User: The target is a YhcH/YjgK/YiaL family protein from Thiomicrospira.

Target sequence: MILDHQYHATRYQGLHPAIDEAIAFIKDPTAIAQLSLGRQTISPKLDAIIDQYATGQSQDRYLEAHRRFVDLQLMLDGSEMMQVATLTDQTPVQAYDEQKDFALYNIPGQMIHVAQAHFVIFMPQDAHLPCLGQPSLMVKKLILKARIA

Starting binder: VIEILFQLYVALRRALKSSGKSGKEKKELKKLLKRIYDQIKSFSDDSEYHRRIINQVEFNFQN

Predicted complex (target, then binder):
Amino acid sequence: MILDHQYHATRYQGLHPAIDEAIAFIKDPTAIAQLSLGRQTISPKLDAIIDQYATGQSQDRYLEAHRRFVDLQLMLDGSEMMQVATLTDQTPVQAYDEQKDFALYNIPGQMIHVAQAHFVIFMPQDAHLPCLGQPSLMVKKLILKARIA
Amino acid sequence: VIEILFQLYVALRRALKSSGKSGKEKKELKKLLKRIYDQIKSFSDDSEYHRRIINQVEFNFQN
Repeated sequence: MILDHQYHATRYQGLHPAIDEAIAFIKDPTAIAQLSLGRQTISPKLDAIIDQYATGQSQDRYLEAHRRFVDLQLMLDGSEMMQVATLTDQTPVQAYDEQKDFALYNIPGQMIHVAQAHFVIFMPQDAHLPCLGQPSLMVKKLILKARIA
Repeated sequence: VIEILFQLYVALRRALKSSGKSGKEKKELKKLLKRIYDQIKSFSDDSEYHRRIINQVEFNFQN
């Protein structure tokens, strides 16, 4: 897992060609500003999602992990809490879904704060539950889905 | 809106499990849970936030 300010994003170049593409994208404020709300294809390896929502509670929610796509999540406006846990040999409560590229975990984790202009990169071993915070706080987020498999 | 529906779903599911309710009371709660479940599933999956909540409620509904 990587958590840093978008100013430092290029420090993480070299992980994977698709992740490098995502990092380069968030360094281009003109490209970000041109995105509409919802999902858009950027390249064969990269999709972008502009999302807006109110933060919520973690009660009866499960952490998820992905295998084919890496998430880079950038806070455009507002901040949120995320619950995170490193996967080793834990059994999922919902087995990996090949079609939707996710599994669900009922495991203990750490709370992290992701401030405005910060990004997080979730690798396949990074189980996560984002979108948490004080009731009704509004967030705008860019999510880059980078295909690694 | 979807967040409020999910919180309501969770609260009602907890109520279904927490007491010795009559068979009629359980039947009415299950009907209400199904209606809320169907409303949550009707949201667009162009939002990652919606997709996440839809996946959470689908798991809860099946278990």

Reply: All structures and binding effects here are predicted by a model, not measured in a laboratory.

User: The first trial swaps R51->P and E58->D in the binder's helix 3. What happens?

Reply: Predicted binding is far weaker. R51 and E58 form salt bridges with target E64 and K100, but the model cannot place the variant reliably, leaving its contacts unknown. Proline may disrupt the helix.

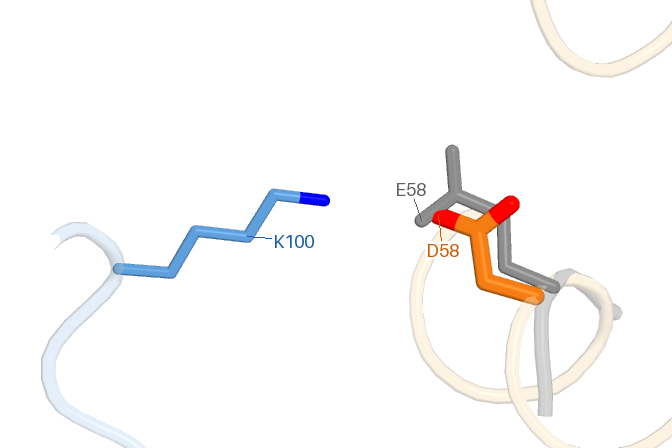
E58->D near target K100, with old side chains gray, new ones orange and target residues blue. These views use one predicted model apiece and draw its polar contacts as dashes; a bond that most other predictions lack is treated as absent in the text.

User: What about D46->A, in the loop before helix 3, with R51->N?

Reply: Predicted binding is reduced. A46 gives up a light touch on target G38, R39 and I49, and uncharged N51 loses the bridge to target E64. Either loss could contribute.

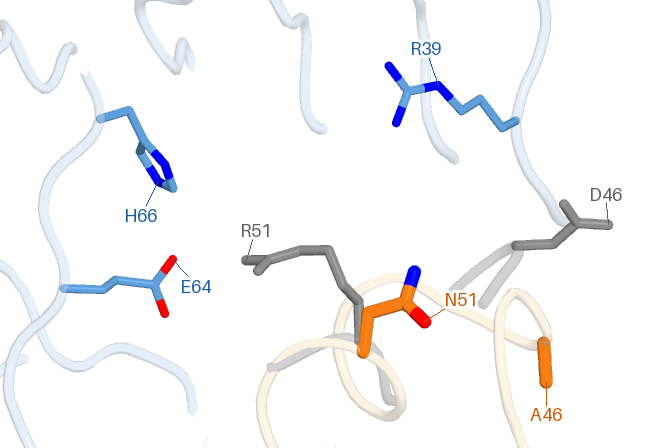
D46->A and R51->N, with target R39, E64 and H66.

User: And E3->L and F6->M in helix 1, plus E58->M and F59->I in helix 3?

Reply: This variant is inferior by the score. Binder positions 3 and 6 let go of target R61, and M58 cannot pair with target K100. I59 keeps target Y62, V93 and Q94 but misses L104, perhaps because it is shorter than phenylalanine.

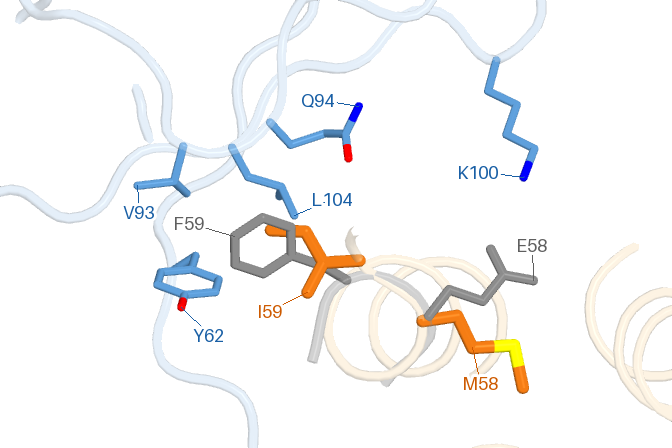
F59->I and E58->M, with target Y62, V93, Q94, K100 and L104.

User: How do R14->N, D46->V, Q56->L and F59->H fare?

Reply: The design is less likely to bind, by the model. In helix 1, N14 loses arginine's hydrogen bond to target Q59 and bridge to D60. L56 still lies against target R61 and Y62, but its side chain cannot hydrogen-bond to the Y62 backbone. V46 changes little, and H59 adds a hydrogen bond to target Q94 that evidently does not compensate.

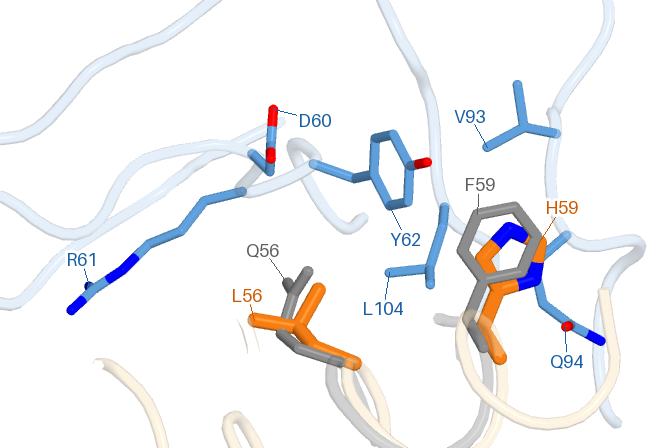
F59->H and Q56->L, with target R61, Y62, V93, Q94 and L104.

User: Suppose F59->H comes with E3->Y, R51->Q and N55->Q.

Reply: Predicted binding is weaker than the incumbent's. Y3 trades the bridge to target R61 for contact with G56 and the Q57 backbone, while Q51 loses target E64. Q55 keeps asparagine's contact with target F102, and H59 again bonds to target Q94. The lost charge pairs may outweigh the new hydrogen bonds.

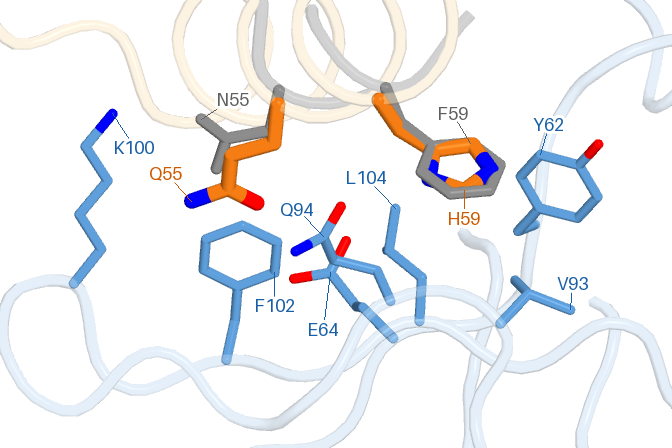
F59->H and N55->Q, with target Y62, Q94, F102 and their neighbors.

User: What follows from Q7->S, V10->I, Y49->F and F59->L?

Reply: Predicted binding is essentially unchanged. S7 drops only a marginal contact with target Q57, and the others keep their partners: I10 meets target D60, F49 meets target Y53 and C131, and L59 occupies phenylalanine's patch. The hydroxyl of binder Y49 appears dispensable.

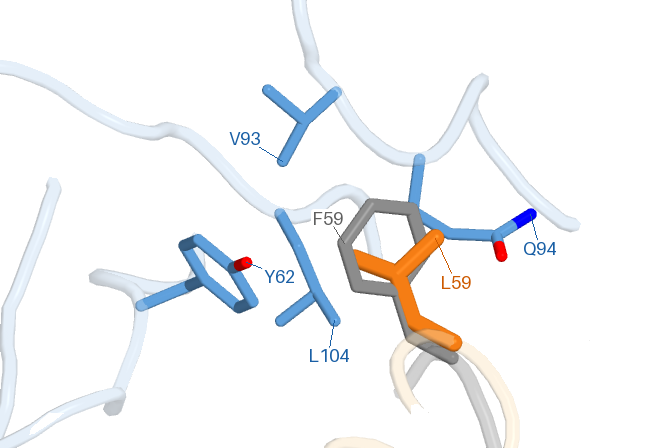
F59->L, with target Y62, V93, Q94 and L104.

User: Next come F6->L, R14->L, E48->M and R51->V.

Reply: The score puts this below the incumbent. At the start of helix 3, M48 retains contact with target I49, D51 and I143. It escapes the like charges of target E64 and D71 but forfeits the bridge to K145. L14 and V51 also lose salt bridges, and L6 only grazes target R61, so no single swap can be blamed.

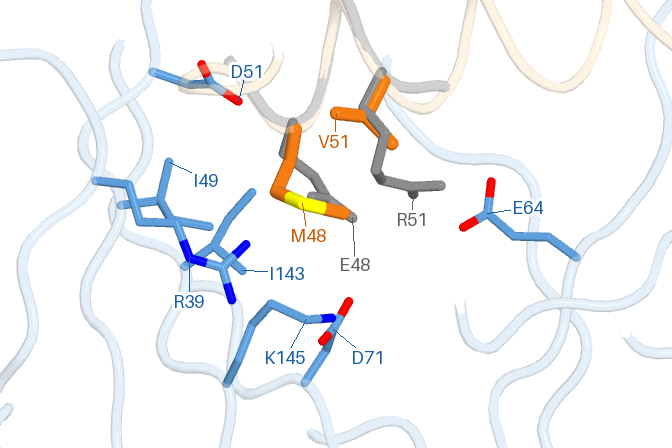
E48->M and R51->V, with target I49, E64, D71, I143 and K145.

User: What about Y49->F, R52->H, N55->Q and F59->L, all in helix 3?

Reply: Binding is less likely, by the model. R52 rests against target P130 and bridges to E64, whereas the shorter, mostly neutral H52 hydrogen-bonds to target R61 instead. The other three keep their partners, so the visible change is at 52, though the trial does not isolate it.

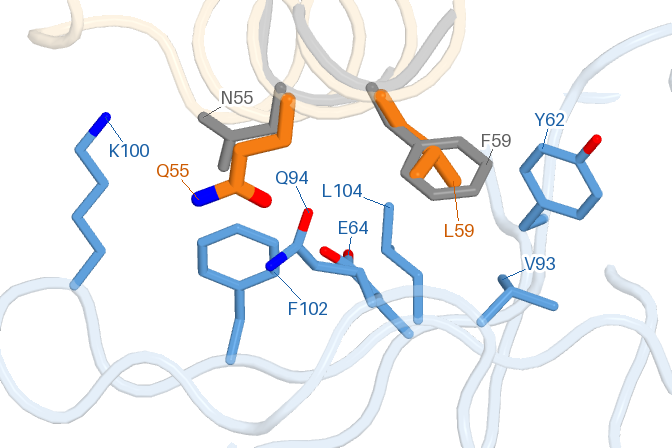
F59->L and N55->Q, with target Y62, F102, L104 and their neighbors.

User: And I53->F with N60->L, on the same helix?

Reply: Predicted binding is improved, and this becomes the incumbent, carrying both swaps forward. Where isoleucine only skims target R61, F53 settles against it, as aromatic rings often do with arginine. L60 remains peripheral, near target Y62, though leucine may steady the helix better than asparagine. Their contributions cannot be separated.

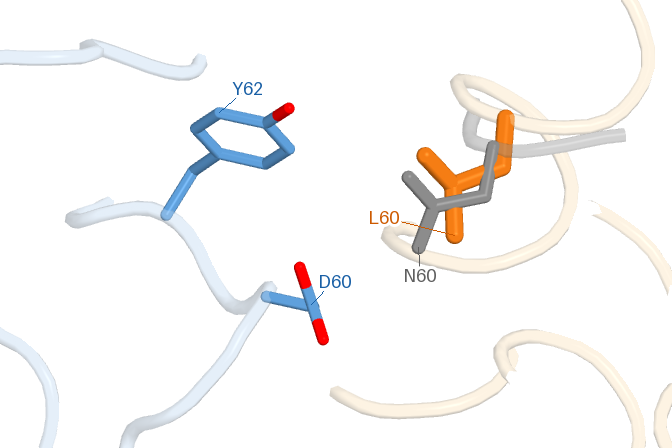
N60->L, with target D60 and Y62.

User: How do R14->F and R52->Y compare with that incumbent?

Reply: They come out level by the score, so neither is kept. F14 loses the bridge to target D60. Y52 loses the bridge to target E64 but still lies against E64 and P130, adding C131 and a hydrogen bond to Q73. These gains may offset the losses.

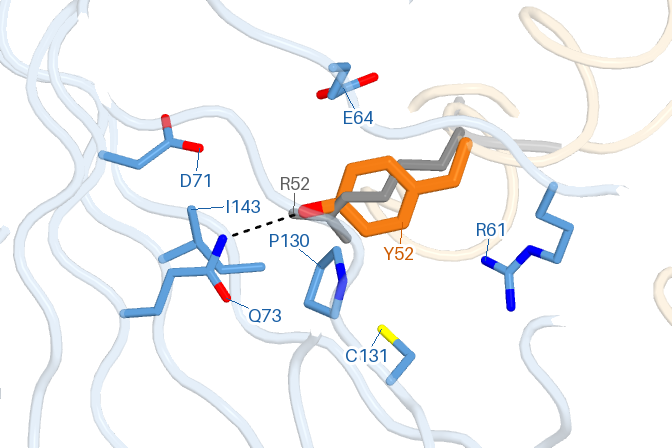
R52->Y, with target E64, Q73, P130 and C131.

User: What do E3->K, F6->R, Y49->S and F59->Y do?

Reply: Predicted binding is greatly reduced. K3 loses a hydrogen bond to the target's Q57 backbone, and R6 loses target R61, which may repel both new positive charges. S49 gains a hydrogen bond to target D51 but has no ring to cover Y53 and C131. Y59 keeps phenylalanine's partners.

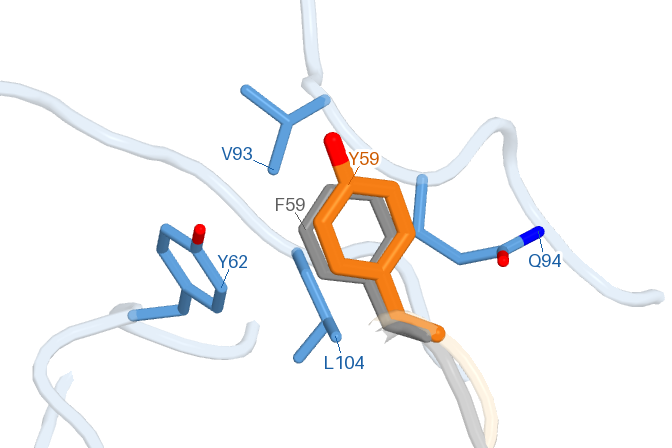
F59->Y, with target Y62, V93, Q94 and L104.

User: Now V1->M, V10->S, Y49->H and Q62->K?

Reply: This design is superior by the score and becomes the incumbent with all four swaps. S10 keeps valine's contact with target D60 and adds a hydrogen bond, a plausible source of the gain. H49 preserves the backbone bond to target D51 and the ring contacts with Y53 and C131. M1 and K62, at the binder's ends, have no lasting hold on the target.

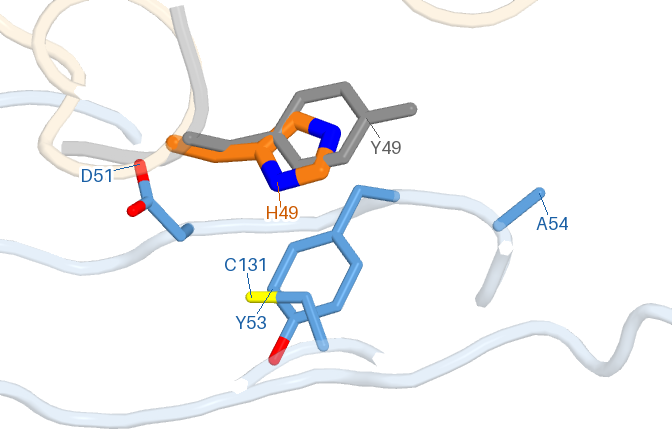
Y49->H, with target D51, Y53, A54 and C131.

User: What is the effect of R51->S and E58->Y?

Reply: Predicted binding is weaker. In this incumbent, R51 sits near the like-charged target R39 and forms no bridge, so S51 removes no obviously helpful contact. Y58 loses the bridge to target K100, which seems the likelier cost.

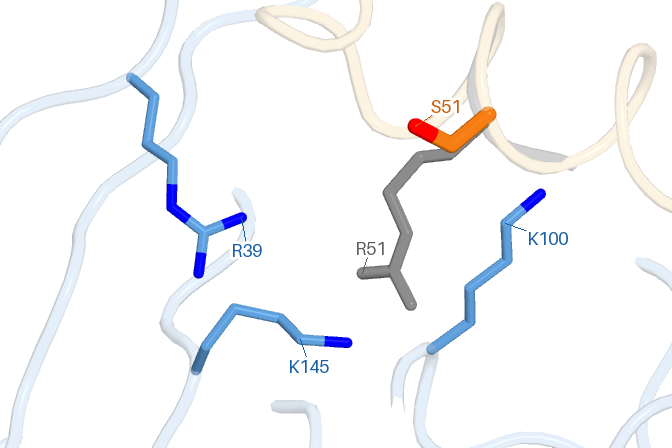
R51->S, with target R39, K100 and K145.

User: And E3->N, Q7->M, E48->S and F59->W?

Reply: The variant is less likely to bind, by the model. S48 keeps the backbone bond to target D51 but loses I143 and K145, suggesting that glutamate's length and charge are useful despite the acids nearby. N3 loses a hydrogen bond to the target's A54 backbone, and M7 leaves target Q57. W59 adds a bond to the target's V93 backbone without rescuing the set.

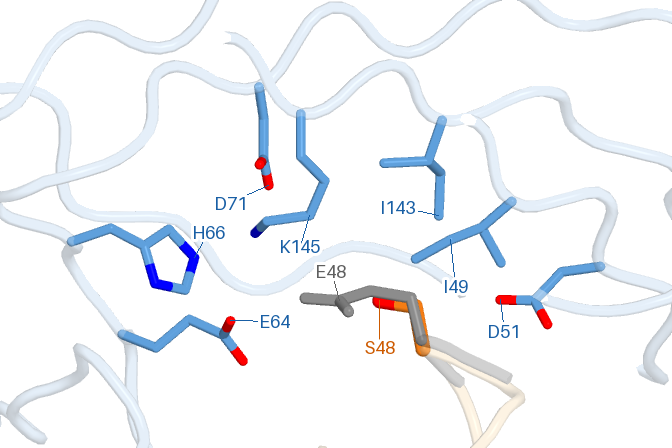
E48->S, with target D51, E64, D71, I143 and K145.

User: What about S10->T and R52->W, with L32->E and R35->V in helix 2?

Reply: Predicted binding is reduced. T10 keeps serine's contacts with target D60. Bulky W52 stays on target P130 but leaves E64 for R61 and L129, echoing histidine's departure from E64. The helix 2 positions lie off the interface, though swaps there could affect the fold.

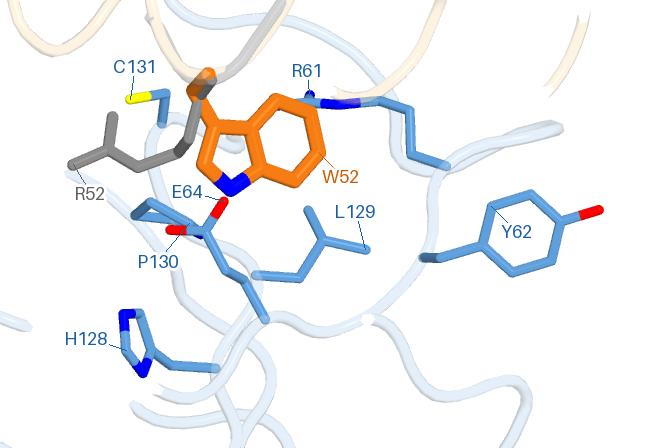
R52->W, with target R61, E64, L129 and P130.

User: How do M1->L, R51->D, F53->V and F59->Y perform?

Reply: Predicted binding holds about steady, and the incumbent stays. Binder V53 loses most of its contact with target R61, binder Y59 misses target Q94, and L1 stays off the interface. An aspartate at 51 removes the positive charge near target R39, which might compensate, but the contacts do not settle this.

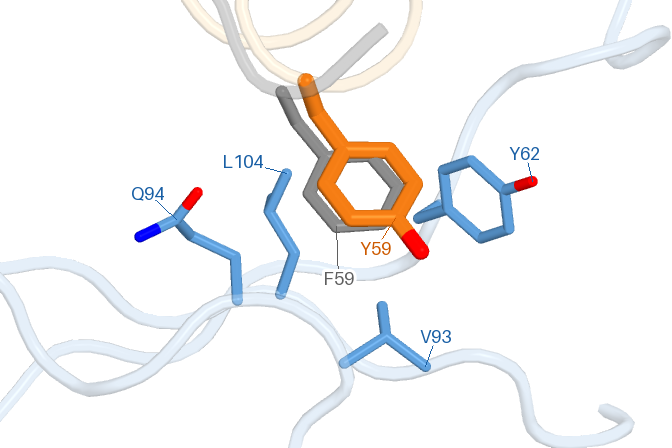
F59->Y, with target Y62, V93, Q94 and L104.

User: And Q7->D with N55->R?

Reply: The score shows no real difference, so neither is adopted. D7 exchanges a faint contact with target Q57 for one with R61. R55 keeps target F102 and bridges to E64, but binder R52 loses some contact with E64, so the two arginines may compete.

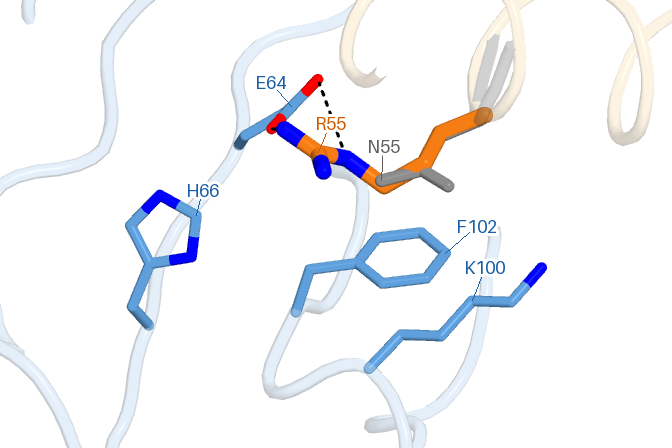
N55->R, with target E64, H66, K100 and F102.

User: What happens with N55->Q and F59->L alone?

Reply: The pair is inferior by the score. Both keep their target partners, while binder D46 loses a backbone hydrogen bond to target R39. The contacts offer little explanation. N55->Q appears only in losing trials, whereas F59->L also appears in a neutral one, tentatively implicating the glutamine.

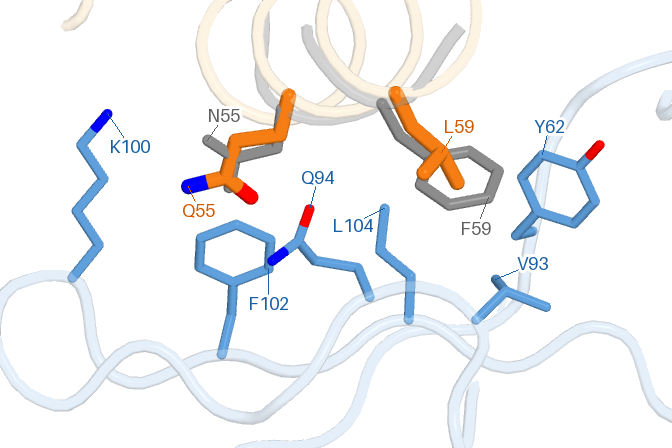
F59->L and N55->Q, with target Y62, V93, Q94, F102 and L104.

User: Which design is best overall?

Reply: The incumbent carrying V1->M, V10->S, Y49->H, I53->F, N60->L and Q62->K. Its predicted binding is far stronger than the starting binder's, and the model is confident in its interface.

Final binder: MIEILFQLYSALRRALKSSGKSGKEKKELKKLLKRIYDQIKSFSDDSEHHRRFINQVEFLFKN

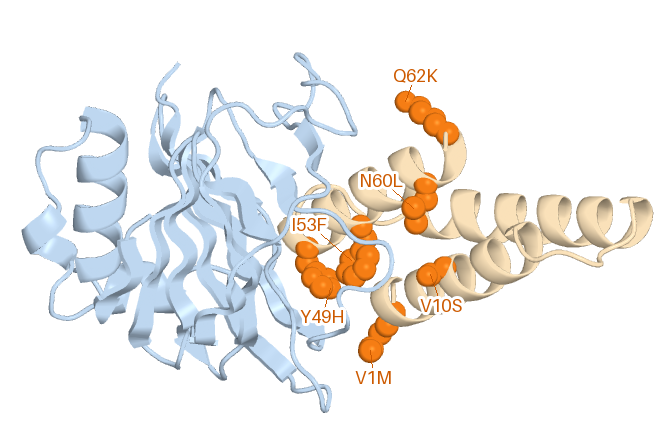
The final complex, with the target pale blue, the binder pale orange and side chains that differ from the start as orange spheres.

User: What does this target want from a binder?

Reply: The predictions favor an interface carried by helix 3 and the loop before it, with lessons that remain tentative because every trial combines swaps. Binder residues 47 to 49 hydrogen-bond to target D51. Glutamate suits 48 and 58, pairing with target K145 and K100. Position 49 favors a ring against target Y53 and C131, and 52 an arginine, or possibly tyrosine, touching both target E64 and P130.

Further along, the best design sets F53 against target R61, N55 against target F102 and Q56 at the target's Y62 backbone. Position 59 favors phenylalanine against target Y62, V93, Q94 and L104, although leucine and tyrosine are sometimes tolerated. Helix 1 adds F6 against target R61, and S10 and R14 as polar partners for target D60.

The predictions argue against proline within helix 3, positive charges at 3 and 6, serine at 49, histidine or tryptophan at 52, glutamine at 55, and giving up either glutamate at 48 or 58.